Engineer: The target is a phosphorelay intermediate protein from Dikarya: MTTLESLPEDVIDIEVFGQLLEMDEEDEREFSQSLVWNYFEQAESTFASMDTALAEKNLQELSTLGHFLKGSSAAVGVIKVRDSCEAMQHYGKQFDADADSPIDEETALSKLTQRLSSVKEEYREAEKVLRTFFGA

The starting nanobody, numbered sequentially rather than by an antibody scheme, is: QVQLQESGGGLVQAGGSLRLSCAASGSLFGFFLRGWYRQAPGKQRELVAAIFNNGDTHYANSVKGRFTISRDNAANTVYLQMNSLKPEDTAVYYCNVGDFAFLSKNGGYWGQGTQVTVSS

Analyst: All structures and binding effects here are computed, and would need experiments to confirm them.

Engineer: The first design is p.His58Tyr + p.Ala101Glu + p.Leu103Gly. In CDR2, His58 rests against target Glu30 and Phe31. In CDR3, Ala101 grazes target Ala75, and Leu103 meets target Met23 and Leu35. Would this binder be expected to hold on more firmly?

Analyst: Yes, more firmly, and it becomes the parent. Tyr58 keeps both contacts and reaches target Glu25 with a hydrogen bond, while Glu101 and Gly103 have no stable partners. The pose shifts, bringing binder Phe32 against target Tyr39, Gln42 and Ser72. No single substitution can take the credit.

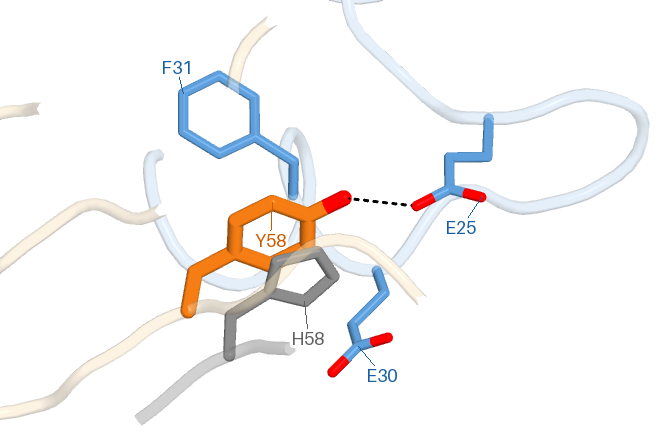
The p.His58Tyr site, with the old side chain gray, the new one orange, and target Glu25, Glu30 and Phe31 blue. Each close-up shows one of several predicted models, with close polar atoms joined by dashes; some don't hold up in repeat predictions, and the text doesn't count them.

Engineer: Asp99 in CDR3 lies against target Gly71. Is p.Asp99Thr predicted to be the better binder?

Analyst: No, it is predicted comparable, so the parent stays. Threonine only brushes target Gly71 and Ala75, which suggests that the aspartate's charge and contact contribute little.

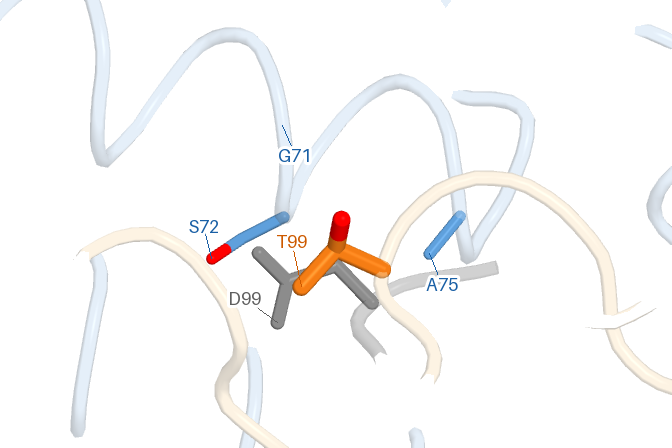
The p.Asp99Thr site with target Gly71, Ser72 and Ala75.

Engineer: Phe29 in CDR1 contacts target Thr64. Does p.Phe29Met enhance predicted binding?

Analyst: No, it is essentially unaltered, and the parent stays. Methionine just grazes target Phe68. The aromatic ring seems dispensable in this parent.

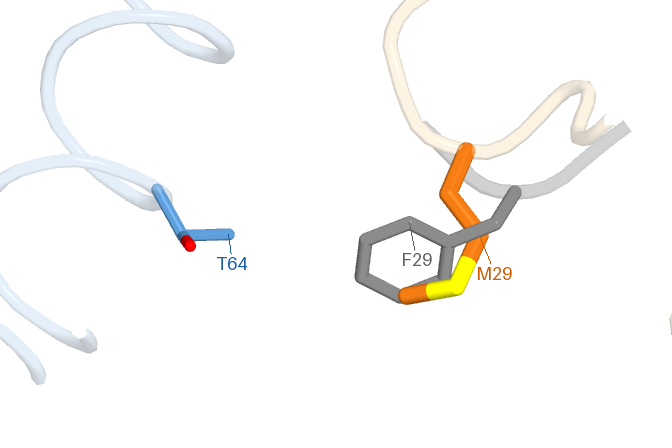
The p.Phe29Met site with target Thr64.

Engineer: Ser104 in CDR3 has no lasting target contact. With p.Ser104Val, would the modelled grip be firmer?

Analyst: Yes, firmer, and this is the new parent. Valine settles against target Met23, Leu35 and Ala75, and binder Lys105 gains a salt bridge to target Glu22. A compact nonpolar side chain probably covers this hydrophobic patch better than a small polar one.

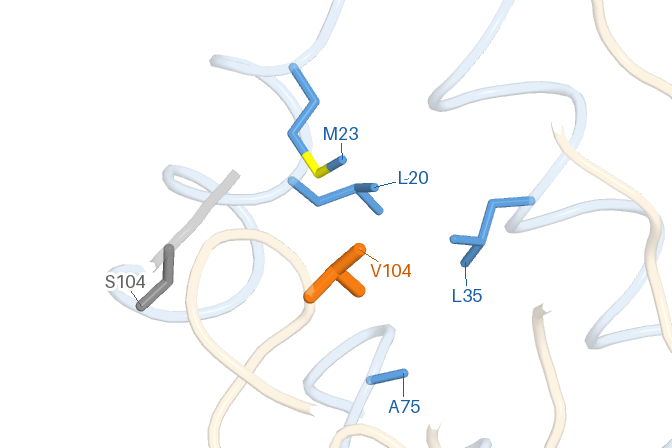
The p.Ser104Val site with target Met23, Leu35 and Ala75, the old binder overlaid on the new pose.

Engineer: Binder Phe31 in CDR1 has no stable partner, Phe100 in CDR3 contacts target Ala75, and binder Gly103 skims target Val16. Is p.Phe31Ala + p.Phe100Leu + p.Gly103Leu predicted to bind better?

Analyst: No, it is predicted worse and is dropped. Leu100 meets target Tyr39, Ser72 and Ala75, but Ala31 and Leu103 make no lasting contact. Binder Phe32 loses target Tyr39, and binder Tyr37 and Val104 lose target Met23. Those losses may explain the result, though the substitutions cannot be separated here.

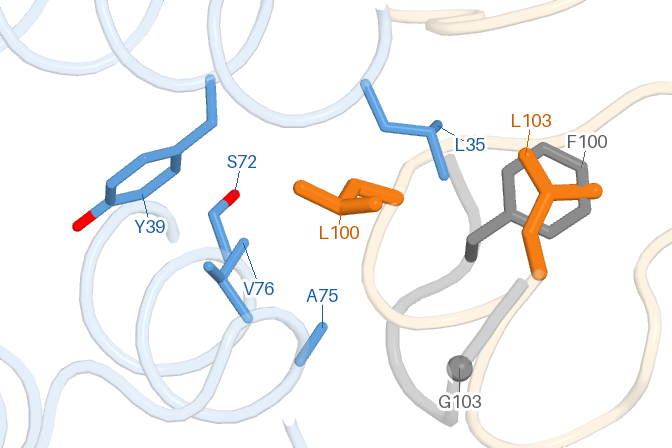
The p.Phe100Leu + p.Gly103Leu sites with target Leu35, Tyr39, Ser72 and Ala75, the old binder overlaid on the new pose.

Engineer: Does p.Gly103Leu alone, replacing the glycine that skims target Val16, enhance computed binding?

Analyst: No, it reduces it, so glycine stays. Leucine reaches target Met23 and Leu35, but the pose shifts. Binder Phe52 and Phe100 gain contacts, while binder Phe32 loses target Asn38 and Tyr39, and binder Tyr37 loses target Met23. Leucine may be competing for the patch that binder Val104 already covers.

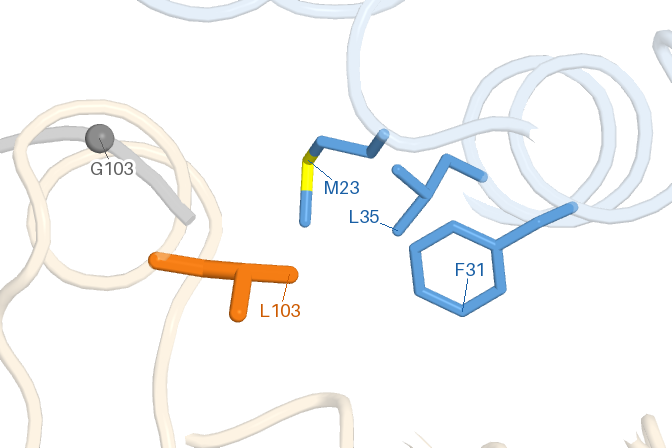
The p.Gly103Leu site with target Met23, Phe31 and Leu35, the old binder overlaid on the new pose.

Engineer: In this parent, Phe29 has no stable partner. Binder Phe32 lies against target Leu35, Asn38, Tyr39, Gln42 and Ser72, and binder Val104 against target Met23, Leu35 and Ala75. Would p.Phe29Met + p.Phe32Tyr + p.Val104Glu be expected to hold more firmly?

Analyst: No, far less firmly, and the parent stands. Tyr32 keeps only target Leu35, Met29 and Glu104 have no steady contacts, and binder Lys105 loses its salt bridge. Met29 is tolerated in the earlier parent, so the likelier causes are a charge at the hydrophobic patch, the added hydroxyl at position 32, or both.

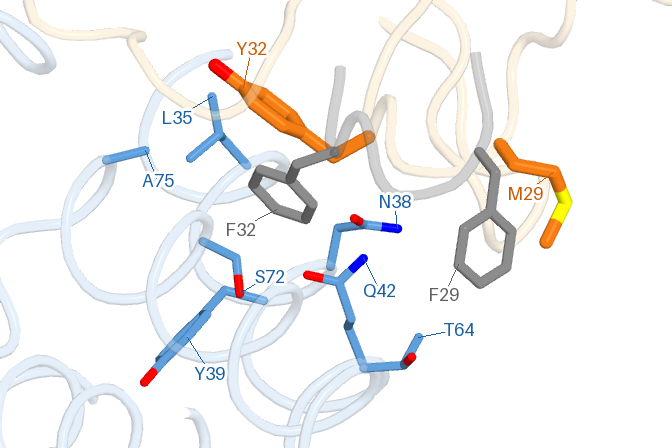
The p.Phe29Met + p.Phe32Tyr sites with target Leu35, Asn38, Tyr39, Gln42, Thr64 and Ser72.

Engineer: Gly30 in CDR1 grazes target Phe68, and binder Phe100 contacts target Ala75. Is p.Gly30Ala + p.Phe100Trp predicted to be the better binder?

Analyst: Yes, predicted better, and it becomes the parent. Ala30 rests on target Phe68. Trp100 spans target Leu35, Tyr39, Phe68, Ser72, Ala75 and Val76, and hydrogen-bonds to Gln42. Backbone hydrogen bonds appear from binder Phe31 to target Gln42 and from binder Asn54 to target Asn38, although binder Phe32 gives up target Asn38, Tyr39 and Gln42. The indole plausibly suits this site by combining a broad nonpolar face with a hydrogen-bond donor, but alanine may contribute too.

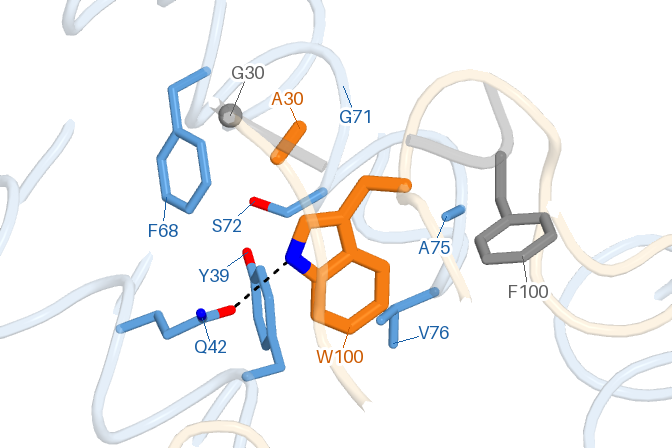
The p.Gly30Ala + p.Phe100Trp sites with target Tyr39, Gln42, Phe68, Ser72, Ala75 and Val76.

Engineer: Binder Ala30 now rests on target Phe68, and binder Gly103 brushes target Ala75. Does p.Ala30Gly + p.Gly103Leu enhance predicted binding?

Analyst: No, it greatly reduces it, and neither is kept. Gly30 has no lasting contact, while Leu103 meets target Leu20, Met23 and Leu35. The backbone bonds of binder Phe31 and Asn54 disappear, and binder Leu33 leaves target Phe31. The added hydrophobic contact apparently cannot repay these losses.

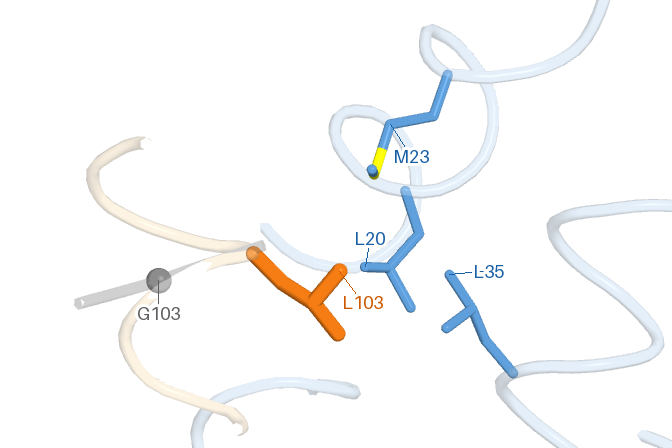
The p.Gly103Leu site with target Leu20, Met23 and Leu35, the old binder overlaid on the new pose.

Engineer: Binder Trp100 bridges the target helices bearing Tyr39 and Ser72, and bonds to target Gln42. With p.Trp100Leu, would the modelled hold be firmer?

Analyst: No, far less firm, so tryptophan stays. Leucine only skims target Gly71, Ala74 and Ala75. The same backbone bonds go, and binder Phe52 loses target Phe31. Leucine is probably too small to fill the site, and its side chain cannot donate a hydrogen bond.

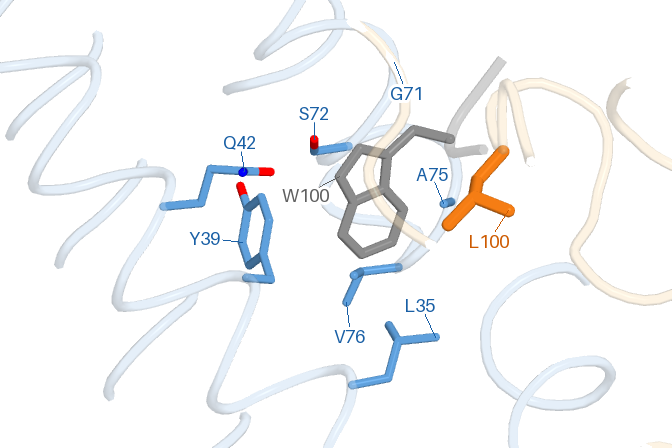
The p.Trp100Leu site with target Tyr39, Gln42, Gly71 and Ala75.

Engineer: Take p.Trp100Leu + p.Gly103Leu, replacing both that bridging tryptophan and the glycine beside target Ala75. Is it predicted to bind better?

Analyst: No, it is predicted far worse and is set aside. Leu100 contacts target Tyr39 and Ser72, but Leu103 finds no stable partner. Binder Ala30 loses target Phe68, and both backbone bonds are again missing. Extra bulk further along the loop does not appear to replace the indole.

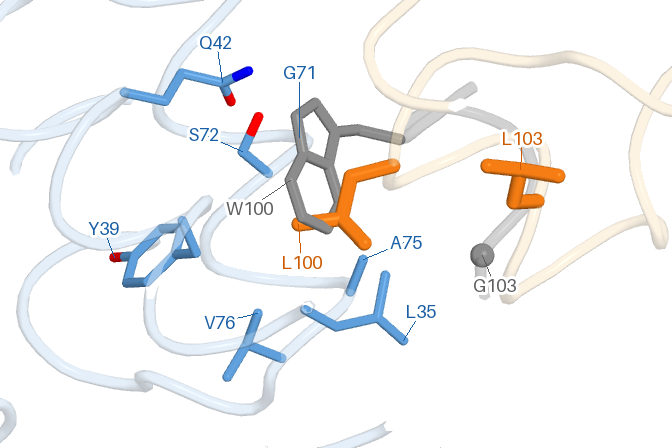
The p.Trp100Leu + p.Gly103Leu sites with target Leu35, Tyr39, Gln42, Ser72 and Ala75.

Engineer: In this parent, where Gly103 lightly touches target Ala75, does p.Gly103Leu by itself enhance computed binding?

Analyst: No, it reduces it sharply, and glycine remains. Leucine lies against target Leu20, Met23 and Leu35, yet binder Ala30 leaves target Phe68 and both backbone bonds are lost. This substitution alone is therefore unfavorable in different parents. Glycine may permit a loop shape that lets the rest of the interface seat well.

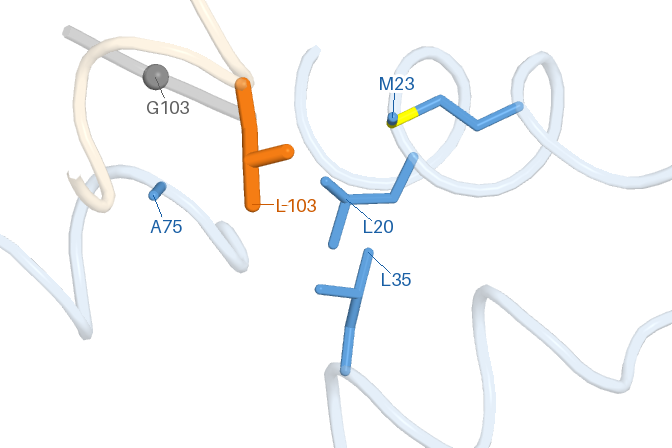
The p.Gly103Leu site with target Leu20, Met23, Leu35 and Ala75.

Engineer: Gly108 in CDR3 has no steady partner, while binder Trp100 has its broad contacts around target Tyr39 and Ser72. Would p.Trp100Leu + p.Gly108Ala be expected to hold more firmly?

Analyst: No, far less firmly, so the parent stays. Leu100 keeps only target Ser72 and Ala75, and Ala108 makes no lasting contact. Both backbone bonds go, as does a hydrogen bond from binder Asn61 to target Glu25. Losing tryptophan could account for the drop, leaving alanine's effect unknown.

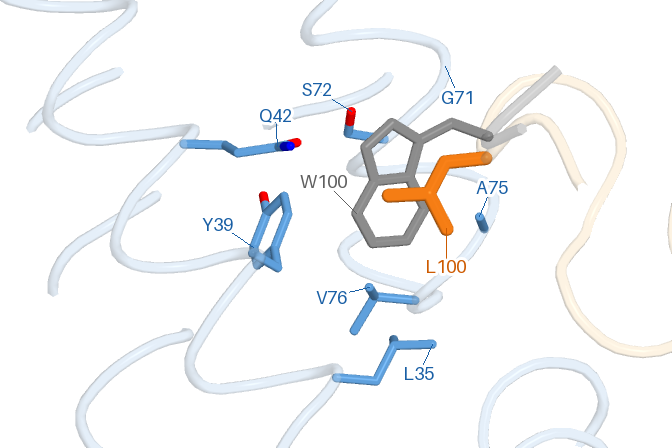
The p.Trp100Leu site with target Tyr39, Gln42, Ser72 and Ala75.

Engineer: Phe52 in CDR2 lies along a target helix, against Phe31, Ser34, Leu35 and Asn38. Is p.Phe52Leu predicted to be the better binder?

Analyst: No, predicted far worse, and it is not kept. Leucine retains target Leu35 and Asn38 but misses target Phe31 and Ser34. Both backbone bonds vanish, and binder Asn54 no longer rests against target Glu41. Hydrophobicity alone seems insufficient without the ring's reach and flat face.

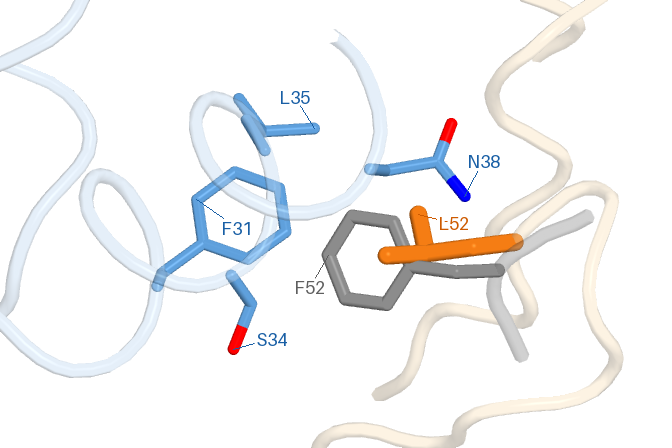
The p.Phe52Leu site with target Phe31, Ser34, Leu35 and Asn38.

Engineer: Also in CDR2, Asn53 grazes target Asn38 and Gln42. Binder Asn54 has its backbone bond to target Asn38, and both touches and hydrogen-bonds to target Glu41. Does p.Asn53Phe + p.Asn54Arg enhance predicted binding?

Analyst: No, it greatly reduces it, and both asparagines stay. Phe53 reaches target Phe68, while Arg54 lies against target Glu41 without a salt bridge, despite their opposite charges. The pose shifts, and binder Trp100 loses target Tyr39, Gln42 and Phe68. One or both larger side chains may lever the tryptophan out of place.

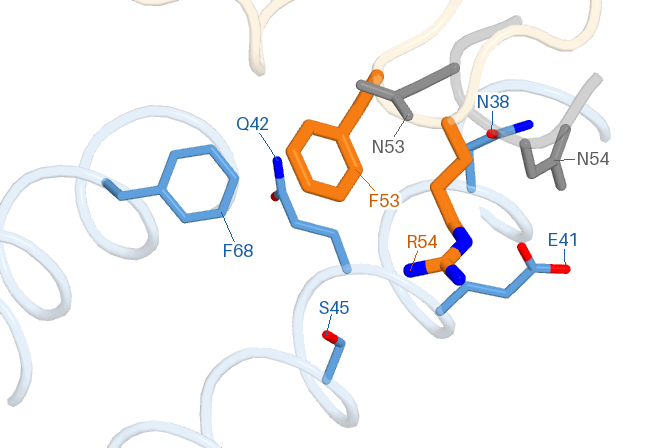
The p.Asn53Phe + p.Asn54Arg sites with target Asn38, Glu41, Gln42 and Phe68.

Engineer: Binder Ala30 contacts target Phe68, binder Asn53 skims target Asn38 and Gln42, and binder Trp100 bridges the helices. With p.Ala30Gly + p.Asn53Asp + p.Trp100Leu, would the computed grip be firmer?

Analyst: No, far less firm, and the parent is unchanged. Gly30 only brushes target Phe68, Asp53 grazes target Gln42, and Leu100 meets target Phe68 and Gly71. Binder Phe32 regains target Tyr39 and Gln42, but both backbone bonds go. Tryptophan's removal is the likely main cause, given its effect alone.

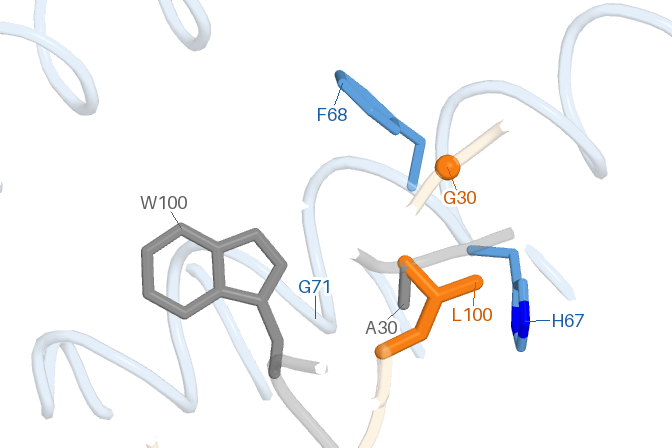
The p.Ala30Gly + p.Trp100Leu sites with target His67, Phe68 and Gly71, the old binder overlaid on the new pose.

Engineer: What about p.Phe52Val, replacing the ring that covers target Phe31, Ser34, Leu35 and Asn38? Is it predicted better?

Analyst: No, predicted far worse, so phenylalanine stays. Valine retains only target Asn38, and the pose shifts. In CDR1, Phe32 gains contacts while Ala30, Phe31 and Leu33 each lose one. As with leucine, a smaller aliphatic group seems unable to brace the binder against this helix.

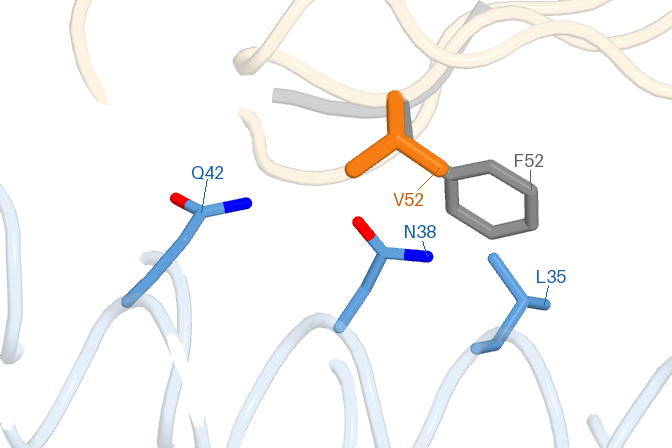
The p.Phe52Val site with target Leu35, Asn38 and Gln42, the old binder overlaid on the new pose.

Engineer: Binder Asn54 bonds to target Asn38 and Glu41. Does p.Asn54Gly enhance modelled binding?

Analyst: No, it reduces it, and the parent stands. Glycine merely grazes target Asn38, with both bonds gone. Binder Ala30, Phe31 and Trp100 also lose target Phe68, Gln42 and Tyr39, respectively. The asparagine probably anchors CDR2 and so steadies the other loops.

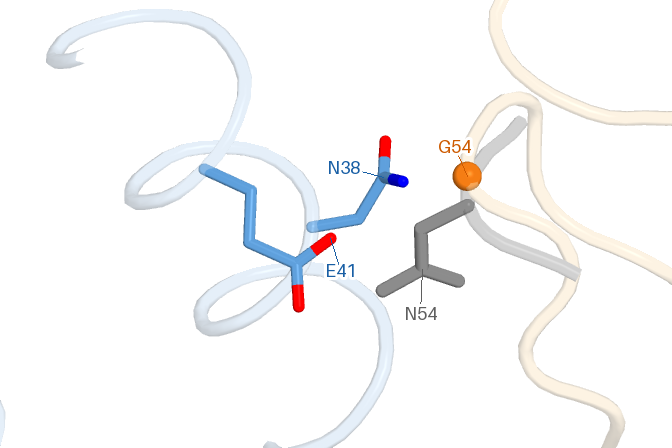
The p.Asn54Gly site with target Asn38 and Glu41.

Engineer: Which design comes out best overall?

Analyst: The one carrying p.Gly30Ala + p.His58Tyr + p.Phe100Trp + p.Ala101Glu + p.Leu103Gly + p.Ser104Val. It is predicted to bind far better than the start, with a confidently modelled interface. Its sequence is: QVQLQESGGGLVQAGGSLRLSCAASGSLFAFFLRGWYRQAPGKQRELVAAIFNNGDTYYANSVKGRFTISRDNAANTVYLQMNSLKPEDTAVYYCNVGDWEFGVKNGGYWGQGTQVTVSS

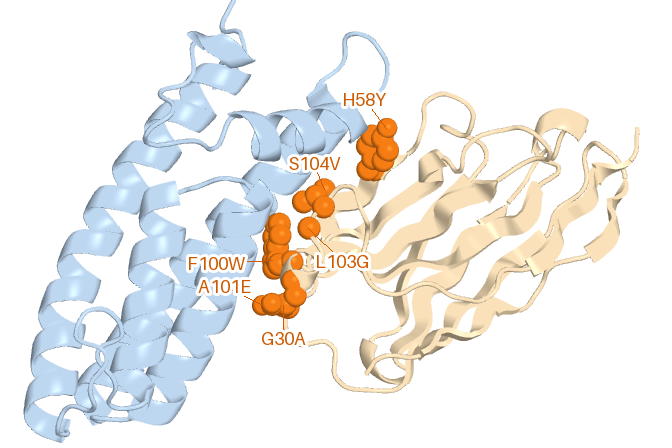
The final complex, with the target pale blue, the binder pale orange and side chains that differ from the start as orange spheres.

Engineer: What does this target want from a binder?

Analyst: The predictions favor large aromatics against its helices: Trp100, reaching from target Leu35 and Tyr39 across to Phe68 and Val76 while bonding to Gln42, and binder Phe52, lying along target Phe31 to Asn38. They also favor a compact hydrophobe, Val104, at target Leu20 and Leu35, with glycine before it, and a small amide, Asn54, at target Asn38 and Glu41.

Around this core, binder Tyr58, Asn61, Lys64 and Lys105 make polar contacts with the target's glutamates from Glu22 to Glu30. Binder Ala30 meets target Phe68, and binder Glu101 bonds to target His67, though none of these outer residues is tested alone.

The predictions argue against smaller aliphatics at binder positions 52 and 100, leucine at 103 and glycine at 54. Less certainly, since the evidence comes from combined substitutions, they disfavor an acid at 104, tyrosine at 32 and bulk at 53 and 54. An added contact is not favored when it unseats the existing anchors.